The target is a DUF5615 domain-containing protein.

Target sequence: MAQYLADENVFTDTVRLMRNLGLNVKRVQELSLTGAKDPEIFHKAQELSAVLVTNDQDFGDIRAYPPSSHQGVVVLKMDPNPKKVEAVHQVLRELLKKEHQFERCLFIVDTHKYRKRTKP

Starting binder sequence: QLPYTPEQIQEARRLRRLLRRNRRDRRRFRRFMRSLPPPAGFEYFPVNDGDDDDDDDIDADDLEDYYDDFIDYVDYYA

Folding the sequences together gives this model.
Amino acid sequence: MAQYLADENVFTDTVRLMRNLGLNVKRVQELSLTGAKDPEIFHKAQELSAVLVTNDQDFGDIRAYPPSSHQGVVVLKMDPNPKKVEAVHQVLRELLKKEHQFERCLFIVDTHKYRKRTKP
Amino acid sequence: QLPYTPEQIQEARRLRRLLRRNRRDRRRFRRFMRSLPPPAGFEYFPVNDGDDDDDDDIDADDLEDYYDDFIDYVDYYA
């Protein structure tokens, strides 16, 4: 069963959505990692064999975080506008329904699509 | 080995700079990028239809995303 690590910037409503789907989601702030820098958050996700969920697009940089190197990354292109939040959440639900393998995959979730990158 | 010539990469960069200027430049960019082999390991999964009210902005954002995926792929192997 996959674990998920939600970065500090992930909305509470997003974590609630994922937990309501039955997913095992831990938050950075629940692990006493508040204020940790990106490499530390990424390293923690790998230690936990967890999929990293984040609003920070820096984790989508394939030079810094090549898909081949991680247990999965889901980047949410989030905007505080409620209509856009709901749209992103609808796409996230579809992603979580359709995708069963997150290892070595980068996903970027937008309001009308998600993208999957498996190389490098 | 990249499936693109240096001239193709150069033209993609040029057209990218013009992307949000007007519909003609967006169509040129889209047409050019569609003529190139897609980057390996990239897949797109549409979920919601875009609203008609924001078609130009959504189209430009999608082309920016495609270009960003393309150029990251090119730069990784450069």
């Amino acid at each position: 069963m996959a674990q998920y690590l939600a970065d500090e910037n992930v909305f509470t409503d997003t974590v609630r959505l994922m937990r309501n789907l039955g997913l095992n989601v831990k938050r950075v702030q629940e692990l006493s990692l508040t204020g940790a820098k990106d490499p530390e958050i990424f390293h923690k996700a790998q230690e936990l064999s967890a999929v990293l969920v984040t609003n920070d697009q820096d984790f989508g940089d394939i030079r810094a975080y090549p898909p081949s190197s991680h247990q999965g990354v889901v980047v949410l292109k989030m905007d505080p506008n409620p209509k856009k939040v709901e749209a992103v959440h609808q796409v996230l639900r579809e992603l979580l329904k359709k995708e069963h393998q997150f290892e070595r995959c980068l996903f970027i979730v937008d309001t009308h699509k998600y993208r999957k990158r498996t190389k490098p | 080995q990249l499936p693109y010539t240096p001239e193709q990469i150069q033209e993609a960069r040029r057209l990218r700079r013009l992307l949000r200027r007007n519909r003609r430049d967006r169509r040129r960019f889209r047409r050019f990028m569609r003529s190139l082999p897609p980057p390996a390991g990239f897949e797109y999964f549409p979920v919601n239809d875009g609203d008609d009210d924001d078609d130009d902005d959504i189209d430009a954002d999608d082309l920016e995303d495609y270009y960003d995926d393309f150029i990251d792929y090119v730069d990784y192997y450069a």

All structures here, and every rise or fall in binding, are computed predictions that no measurement has confirmed.

Q: Phe45, in the binder's strand, pairs backbones with target Tyr114 and packs against Tyr114 and Lys116. Binder Ile58, in the third helix, rests on target His112. Is F45G with I58L predicted to bind better, worse or the same as our reference, the starting design?

A: Far worse, with no reliable bound pose. Glycine removes the ring and loosens the strand, a plausible cause, though I58L may contribute.

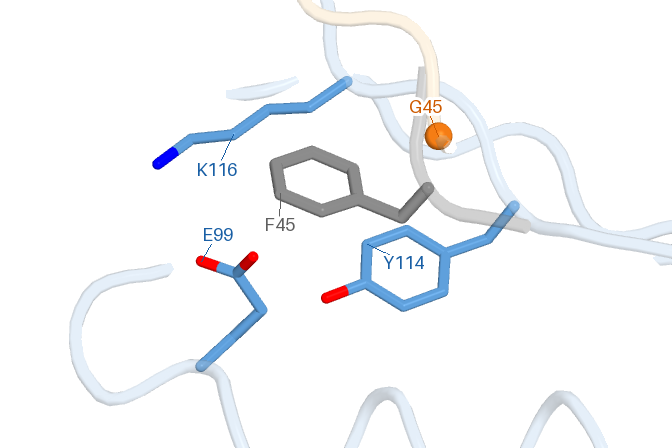
F45G near target Glu99, Tyr114 and Lys116, with the old side chain gray, the new residue orange and the target's residues blue. The close-ups each come from a single predicted structure, whose polar contacts are dashed; only those that persist from model to model count as bonds in the text.

Q: Binder loop residue Ala40 grazes target Lys119, and the strand's Glu43 pairs backbones with target Lys116. Would A40T with E43L make a stronger or weaker candidate?

A: Much weaker, by prediction, and the binder cannot be placed with confidence. Losing an acid beside a lysine may matter, but there are no new contacts to check that against.

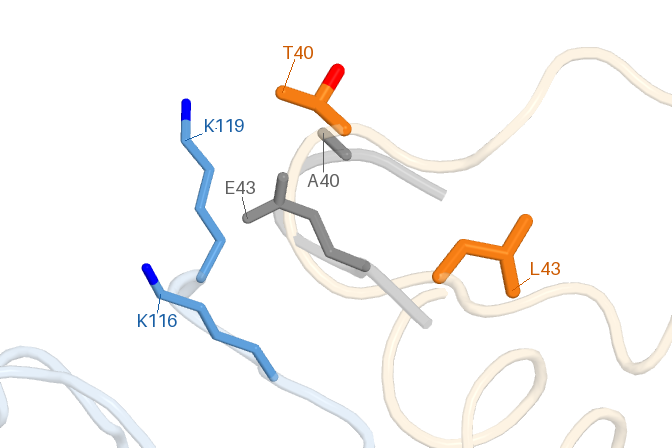
E43L and A40T, overlaid on the reference pose, near target Lys116 and Lys119.

Q: In the binder's third helix, Asp69 forms salt bridges with target Arg115 and Arg117, while Tyr77 brushes target Pro120. Suppose we introduce D69E and Y77D. What happens to binding?

A: Predicted binding decreases. Glu69 bridges target Lys77 and Arg115, Asp77 has no steady partner, and binder Asp62 loses its bonds to target His112 and Lys113. The longer acid may disturb the helix's charge pairing.

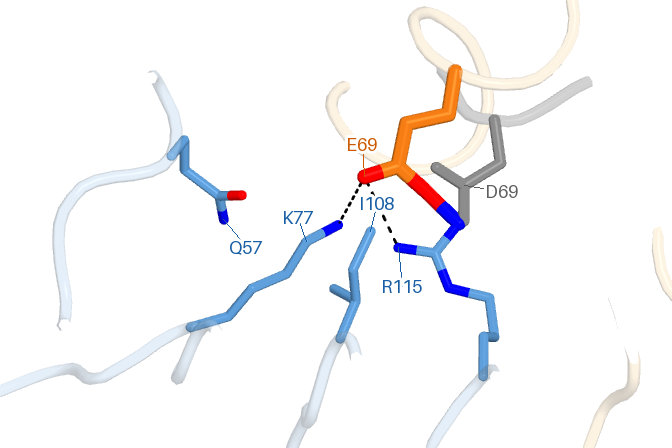
D69E, with the old binder overlaid on the new pose, near target Lys77, Ile108 and Arg115.

Q: Binder loop residue Gly41 hydrogen-bonds through its backbone to target Thr118. The helix's Asp62 hydrogen-bonds to target His112 and bridges Lys113. How does G41P with D62P stack up against the reference?

A: Behind it in predicted binding. Pro41 packs on target Arg117 without the Thr118 bonds, Pro62 hardly reaches Lys113, and binder Asp69 and Asp72 lose their bridges to Arg117. Proline lacks a backbone NH and strains helices, so either mutation could be responsible.

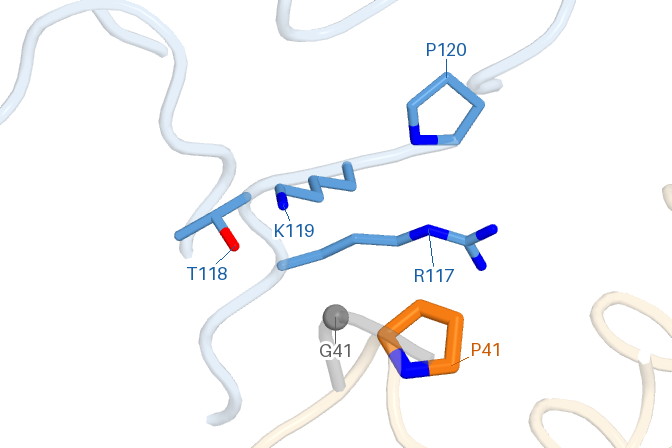
G41P beside target Arg117, Thr118, Lys119 and Pro120.

Q: Consider E43R with V47F. Binder Glu43 pairs with target Lys116. Val47, just past the binder's strand, sits against target Val91 and Glu94 and pairs backbones with His112. Does this raise, lower or preserve binding?

A: It lowers predicted binding sharply, leaving no trustworthy pose. Phenylalanine may be too bulky for valine's place, and arginine may be repelled by target Lys116.

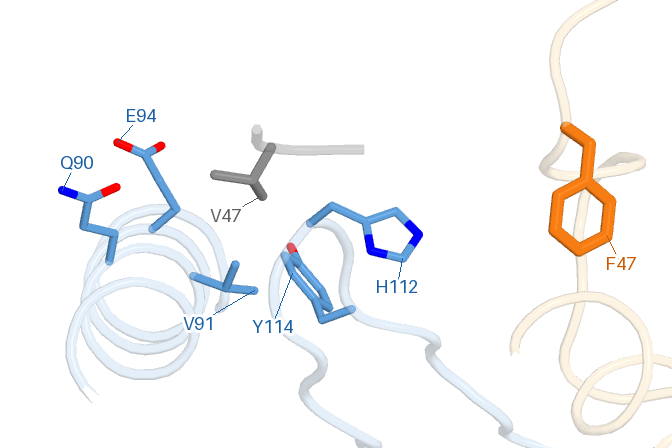
V47F, overlaid on the reference pose, near target Val91, Glu94, His112 and Tyr114.

Q: The binder strand's Tyr44 lies against target Arg115, and Val47 against target Val91 and Glu94. Is Y44F with V47R better, worse or the same for binding?

A: Far worse, the prediction says, and no convincing complex emerges. Phe44 loses only a hydroxyl, so a long, charged arginine in valine's place is the likelier culprit, though neither is tested alone.

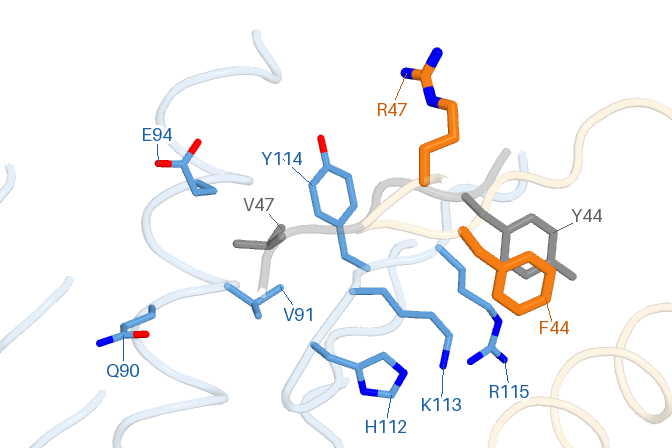
V47R and Y44F, overlaid on the reference pose, near target Val91, Glu94, Lys113 and Arg115.

Q: Binder Val47 and its loop neighbor Asn48 both pair backbones with target His112, and Asn48 also hydrogen-bonds to the backbone of target Thr111. Would V47E with N48T be stronger or weaker?

A: Weaker, as modelled. Neither new residue keeps a steady contact, although binder Glu43 gains a salt bridge to target Lys116. An acid facing target Glu94 may push this loop away.

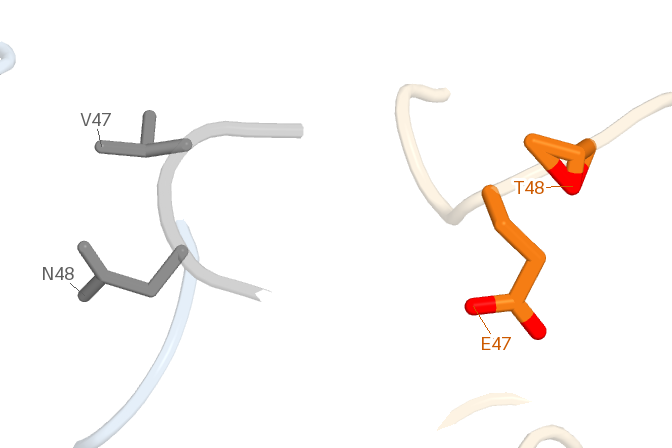
V47E and N48T, with the old binder overlaid on the new pose and no target residue close enough to draw.

Q: Binder Glu43 and Phe45 pair backbones with target Lys116 and Tyr114, respectively, and the Phe45 ring packs on both. If we introduce E43W and F45Q, what happens?

A: Computed binding decreases. The backbone pairing survives, with Trp43 against target Lys116 and Gln45 against Tyr114. Glutamine may be a poorer packing partner than a ring, although the lost charge at 43 could also count.

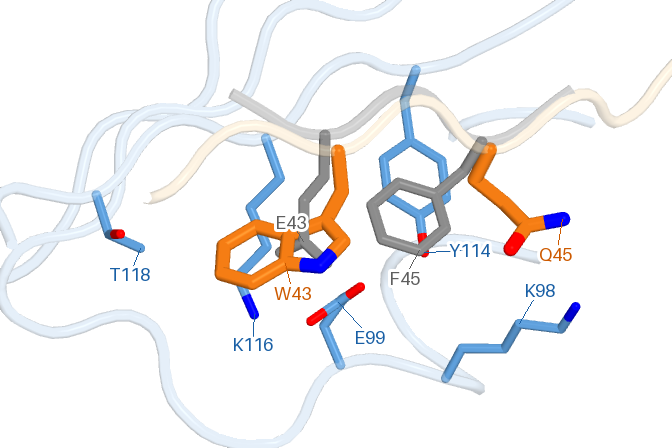
F45Q and E43W near target Glu99, Tyr114, Lys116 and Thr118.

Q: Binder Gly41 bonds to target Thr118, and Tyr44 leans on target Arg115. How does G41W with Y44W compare with the reference?

A: It is predicted to fall behind. Trp41 packs on target Lys119 and Pro120, and Trp44 on target Lys113 and Arg115. The added packing apparently does not repay the lost hydrogen bonds to Thr118.

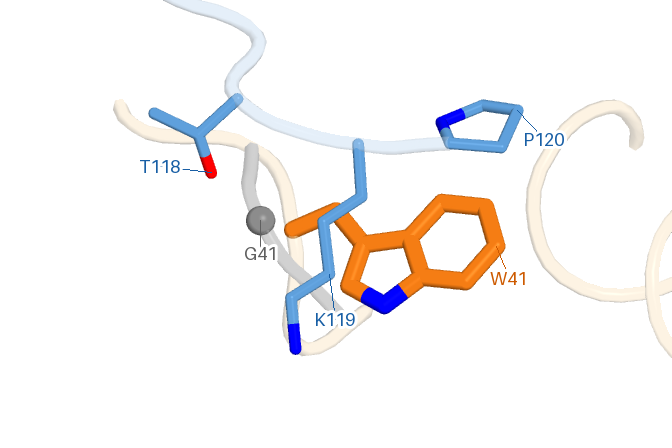
G41W beside target Thr118, Lys119 and Pro120.

Q: Consider I71L with D75Y in the binder's third helix. Ile71 has no lasting target contact, and Asp75 only skims target Arg63. Does this raise, lower or preserve binding?

A: It lowers predicted binding. Leu71 stays out of contact, while Tyr75 packs on Arg63. The contacts do not explain the drop, though removing an acid near arginine could cost some attraction.

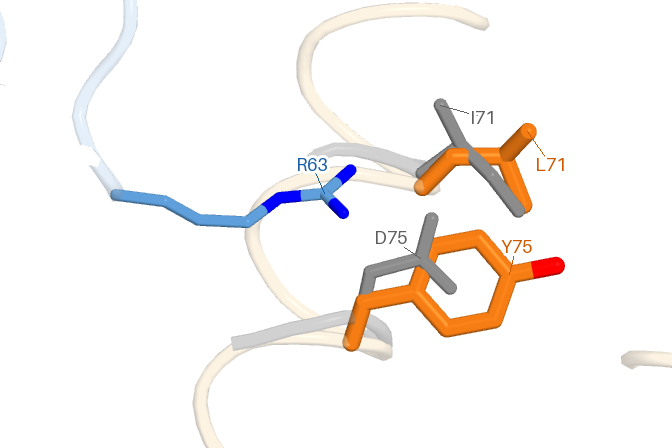
D75Y and I71L with target Arg63.

Q: The binder strand's Pro46 lightly touches target His112 and Lys113, while the helix's Asp69 bridges target Arg115 and Arg117. Is P46Q with D69Q better, worse or the same?

A: Far worse in the prediction, with no dependable pose. Neutral glutamine cannot replace those salt bridges, which is a likely reason, but losing proline's rigidity may add to it.

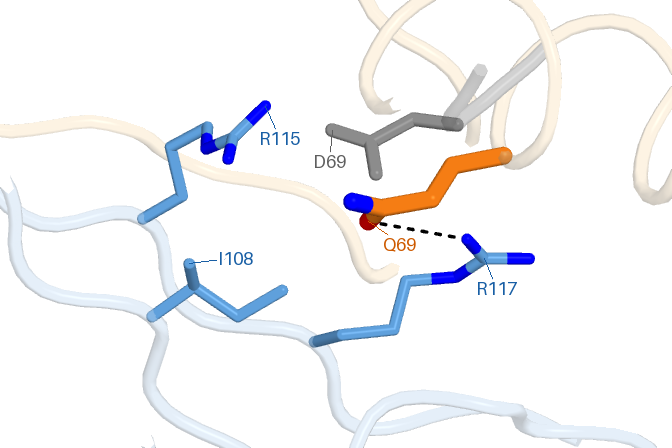
D69Q near target Ile108, Arg115 and Arg117.

Q: In the loops flanking the binder's strand, Gly41 bonds to target Thr118, and Asn48 to target Thr111 and His112. Would G41W with N48Y be stronger or weaker?

A: Weaker, the modelling suggests. Trp41 rests on target Ile62, Lys119 and Pro120. Tyr48 keeps the backbone pairing with target His112 and packs on Gln90, Val91 and His112. The bonds to Thr118 and Thr111 are gone, and again bulk seems a poor substitute.

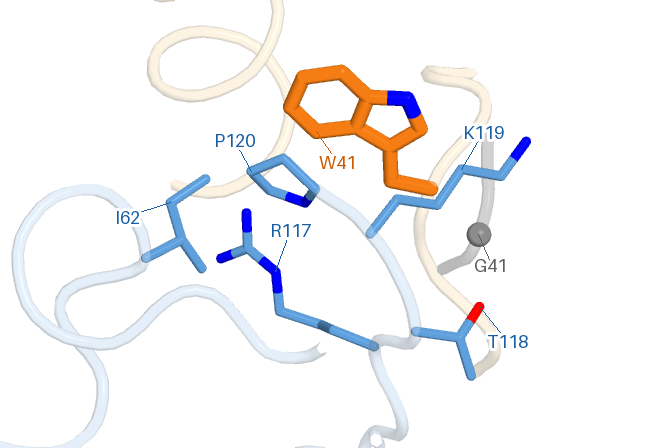
G41W among target Ile62, Thr118, Lys119 and Pro120.

Q: In those same binder loops, Phe42 packs on target Arg117, and Gly50 has no steady partner. Suppose we introduce F42Y and G50F. What happens to binding?

A: Predicted binding increases, and this design becomes the reference, carrying both mutations. Tyr42 lies against target Arg115 as well as Arg117, while Phe50 reaches target Lys83, Lys84, Ala87 and Thr111. Rings pack well along lysine and arginine side chains, so either may help.

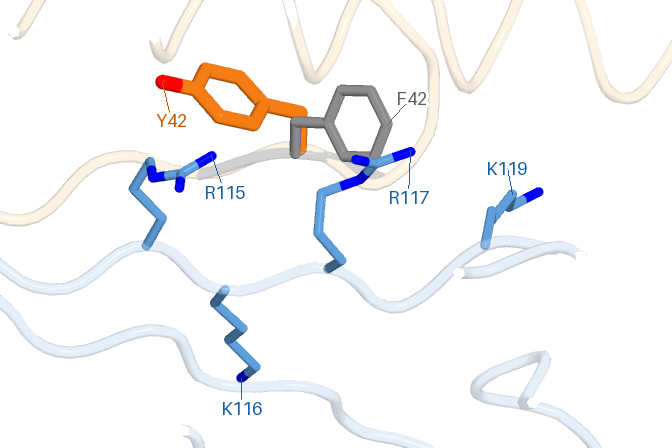
F42Y near target Arg115, Lys116, Arg117 and Lys119.

Q: Binder Glu43 pairs backbones with target Lys116, and Tyr76, late in the third helix, packs on target Arg63 and Pro120. How does E43D with Y76F stack up against the new reference?

A: Behind it in computed binding. Both new residues keep those contacts, so the interface offers no clear reason. Aspartate's low preference for strands is one possibility.

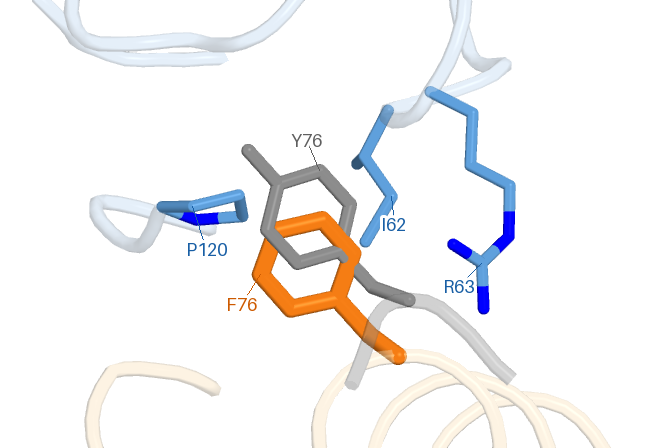
Y76F beside target Ile62, Arg63 and Pro120.

Q: Consider D52E with D72Q. Binder loop residue Asp52 makes no regular contact, and the helix's Asp72 now just packs on target Ile62. Does this raise, lower or preserve binding?

A: It raises predicted binding, and both mutations join the reference. Glu52 remains unengaged, but Gln72 packs on target Asp61 and Ile62 and hydrogen-bonds to the Ile62 backbone. A neutral amide probably suits the neighborhood of Asp61 better than an acid. Elsewhere, binder Asp75 bridges target Arg63, binder Asn48 bonds to the backbone of target Ala87, and binder Phe50 trades target Lys84 and Ala87 for His112.

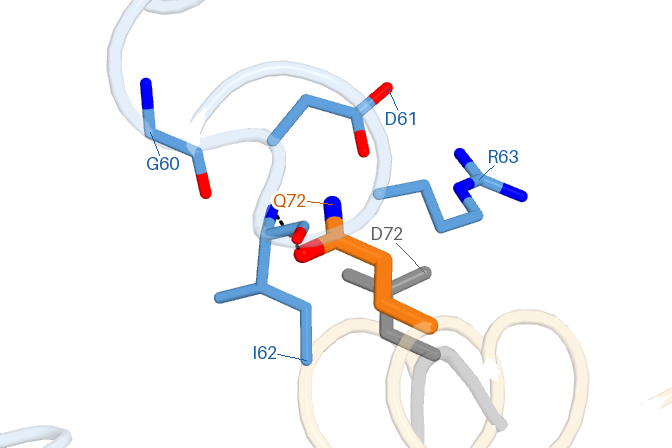
D72Q near target Gly60, Asp61, Ile62 and Arg63.

Q: Binder Tyr44 now rests on target Lys113, while Gln72 touches target Asp61 and bonds to Ile62. Is Y44I with Q72Y better, worse or the same?

A: Far worse, by prediction. Ile44 still meets Lys113, and Tyr72 packs on target Ile62, Arg63 and Pro120, but without the hydrogen bond. Binder Asn48 also loses its bond to target Ala87. Those losses may explain the fall, along with the missing ring at 44.

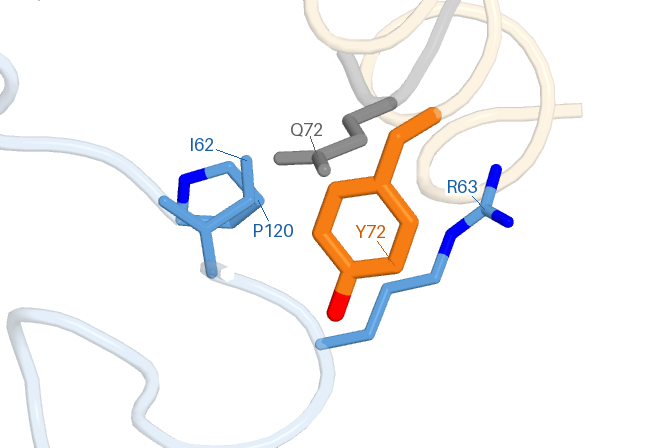
Q72Y, with the old binder overlaid on the new pose, near target Ile62, Arg63 and Pro120.

Q: In the binder's third helix, Asp65 bridges target Lys77 and Lys113, packs on Arg115 and sits near the like-charged Asp110. Binder Tyr77 grazes target Pro120. Would D65H with Y77T be stronger or weaker?

A: Much weaker, as computed, with no credible pose. Histidine is mostly neutral, so the probable cost is the attraction to those lysines, though Y77T cannot be cleared.

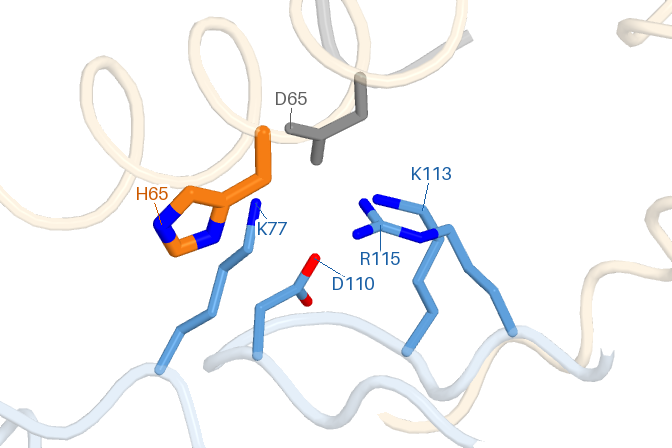
D65H among target Lys77, Asp110, Lys113 and Arg115.

Q: The binder strand's Pro46 only brushes target His112 and Lys113, and the third helix's Tyr66 has no steady contact. If we introduce P46Y and Y66D, what happens?

A: Predicted binding increases, and both mutations are kept. Tyr46 packs on target His112 and Lys113, while Asp66 hydrogen-bonds to the first and bridges the second, despite nearby target Asp110. The pose shifts: binder Arg34 bonds to target His112 and binder Asp55 meets target Lys83, while Gly41 lets go of target Thr118. The new packing and charge pairing plausibly outweigh that loss, with neither mutation earning sole credit.

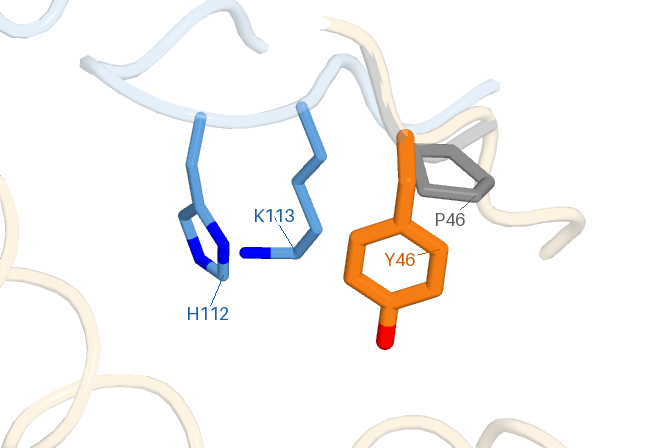
P46Y beside target His112 and Lys113.

This design is the best overall. It carries F42Y, P46Y, G50F, D52E, Y66D and D72Q, and is predicted to bind far better than the start, through a confidently modelled interface.

Final binder sequence: QLPYTPEQIQEARRLRRLLRRNRRDRRRFRRFMRSLPPPAGYEYFYVNDFDEDDDDDIDADDLEDDYDDFIQYVDYYA

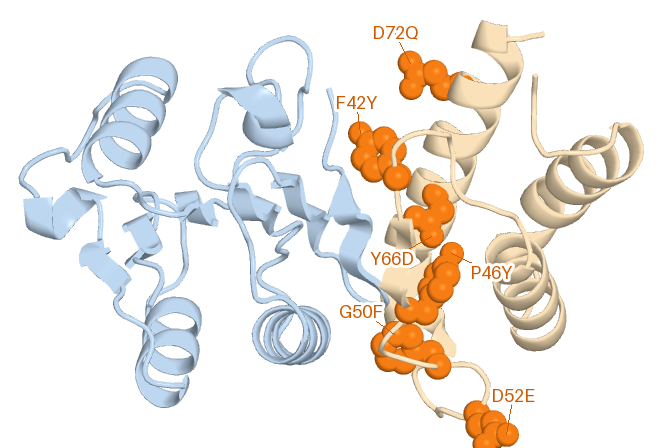
The final complex, with the target pale blue, the binder pale orange and the side chains that differ from the start as orange spheres.

What, then, does this target want? The predictions favor a binder strand and adjoining loop whose Glu43, Phe45, Val47 and Asn48 pair backbones with target Lys116, Tyr114 and His112. They favor aromatic rings at binder positions 42, 44, 45, 46 and 50, a compact valine at 47 against target Val91 and Glu94, and a hydrogen-bonding asparagine at 48.

Alongside the strand, they favor acids: binder Asp55, Asp61, Asp62, Asp65, Asp66 and Asp69 meet target Lys83, Lys84, Lys77, Lys113 and Arg115. Glutamine at binder position 72 accompanies a gain, though it is not among the final pose's steady contacts.

The predictions argue against removing the ring at 45, putting bulk or charge at 47, neutralizing 65 or 69, lengthening the acid at 69, and placing proline at 62. Before the pose shifts, replacing Gly41 with proline or tryptophan also fares poorly. Because every mutation comes paired with another, each of these preferences remains an inference.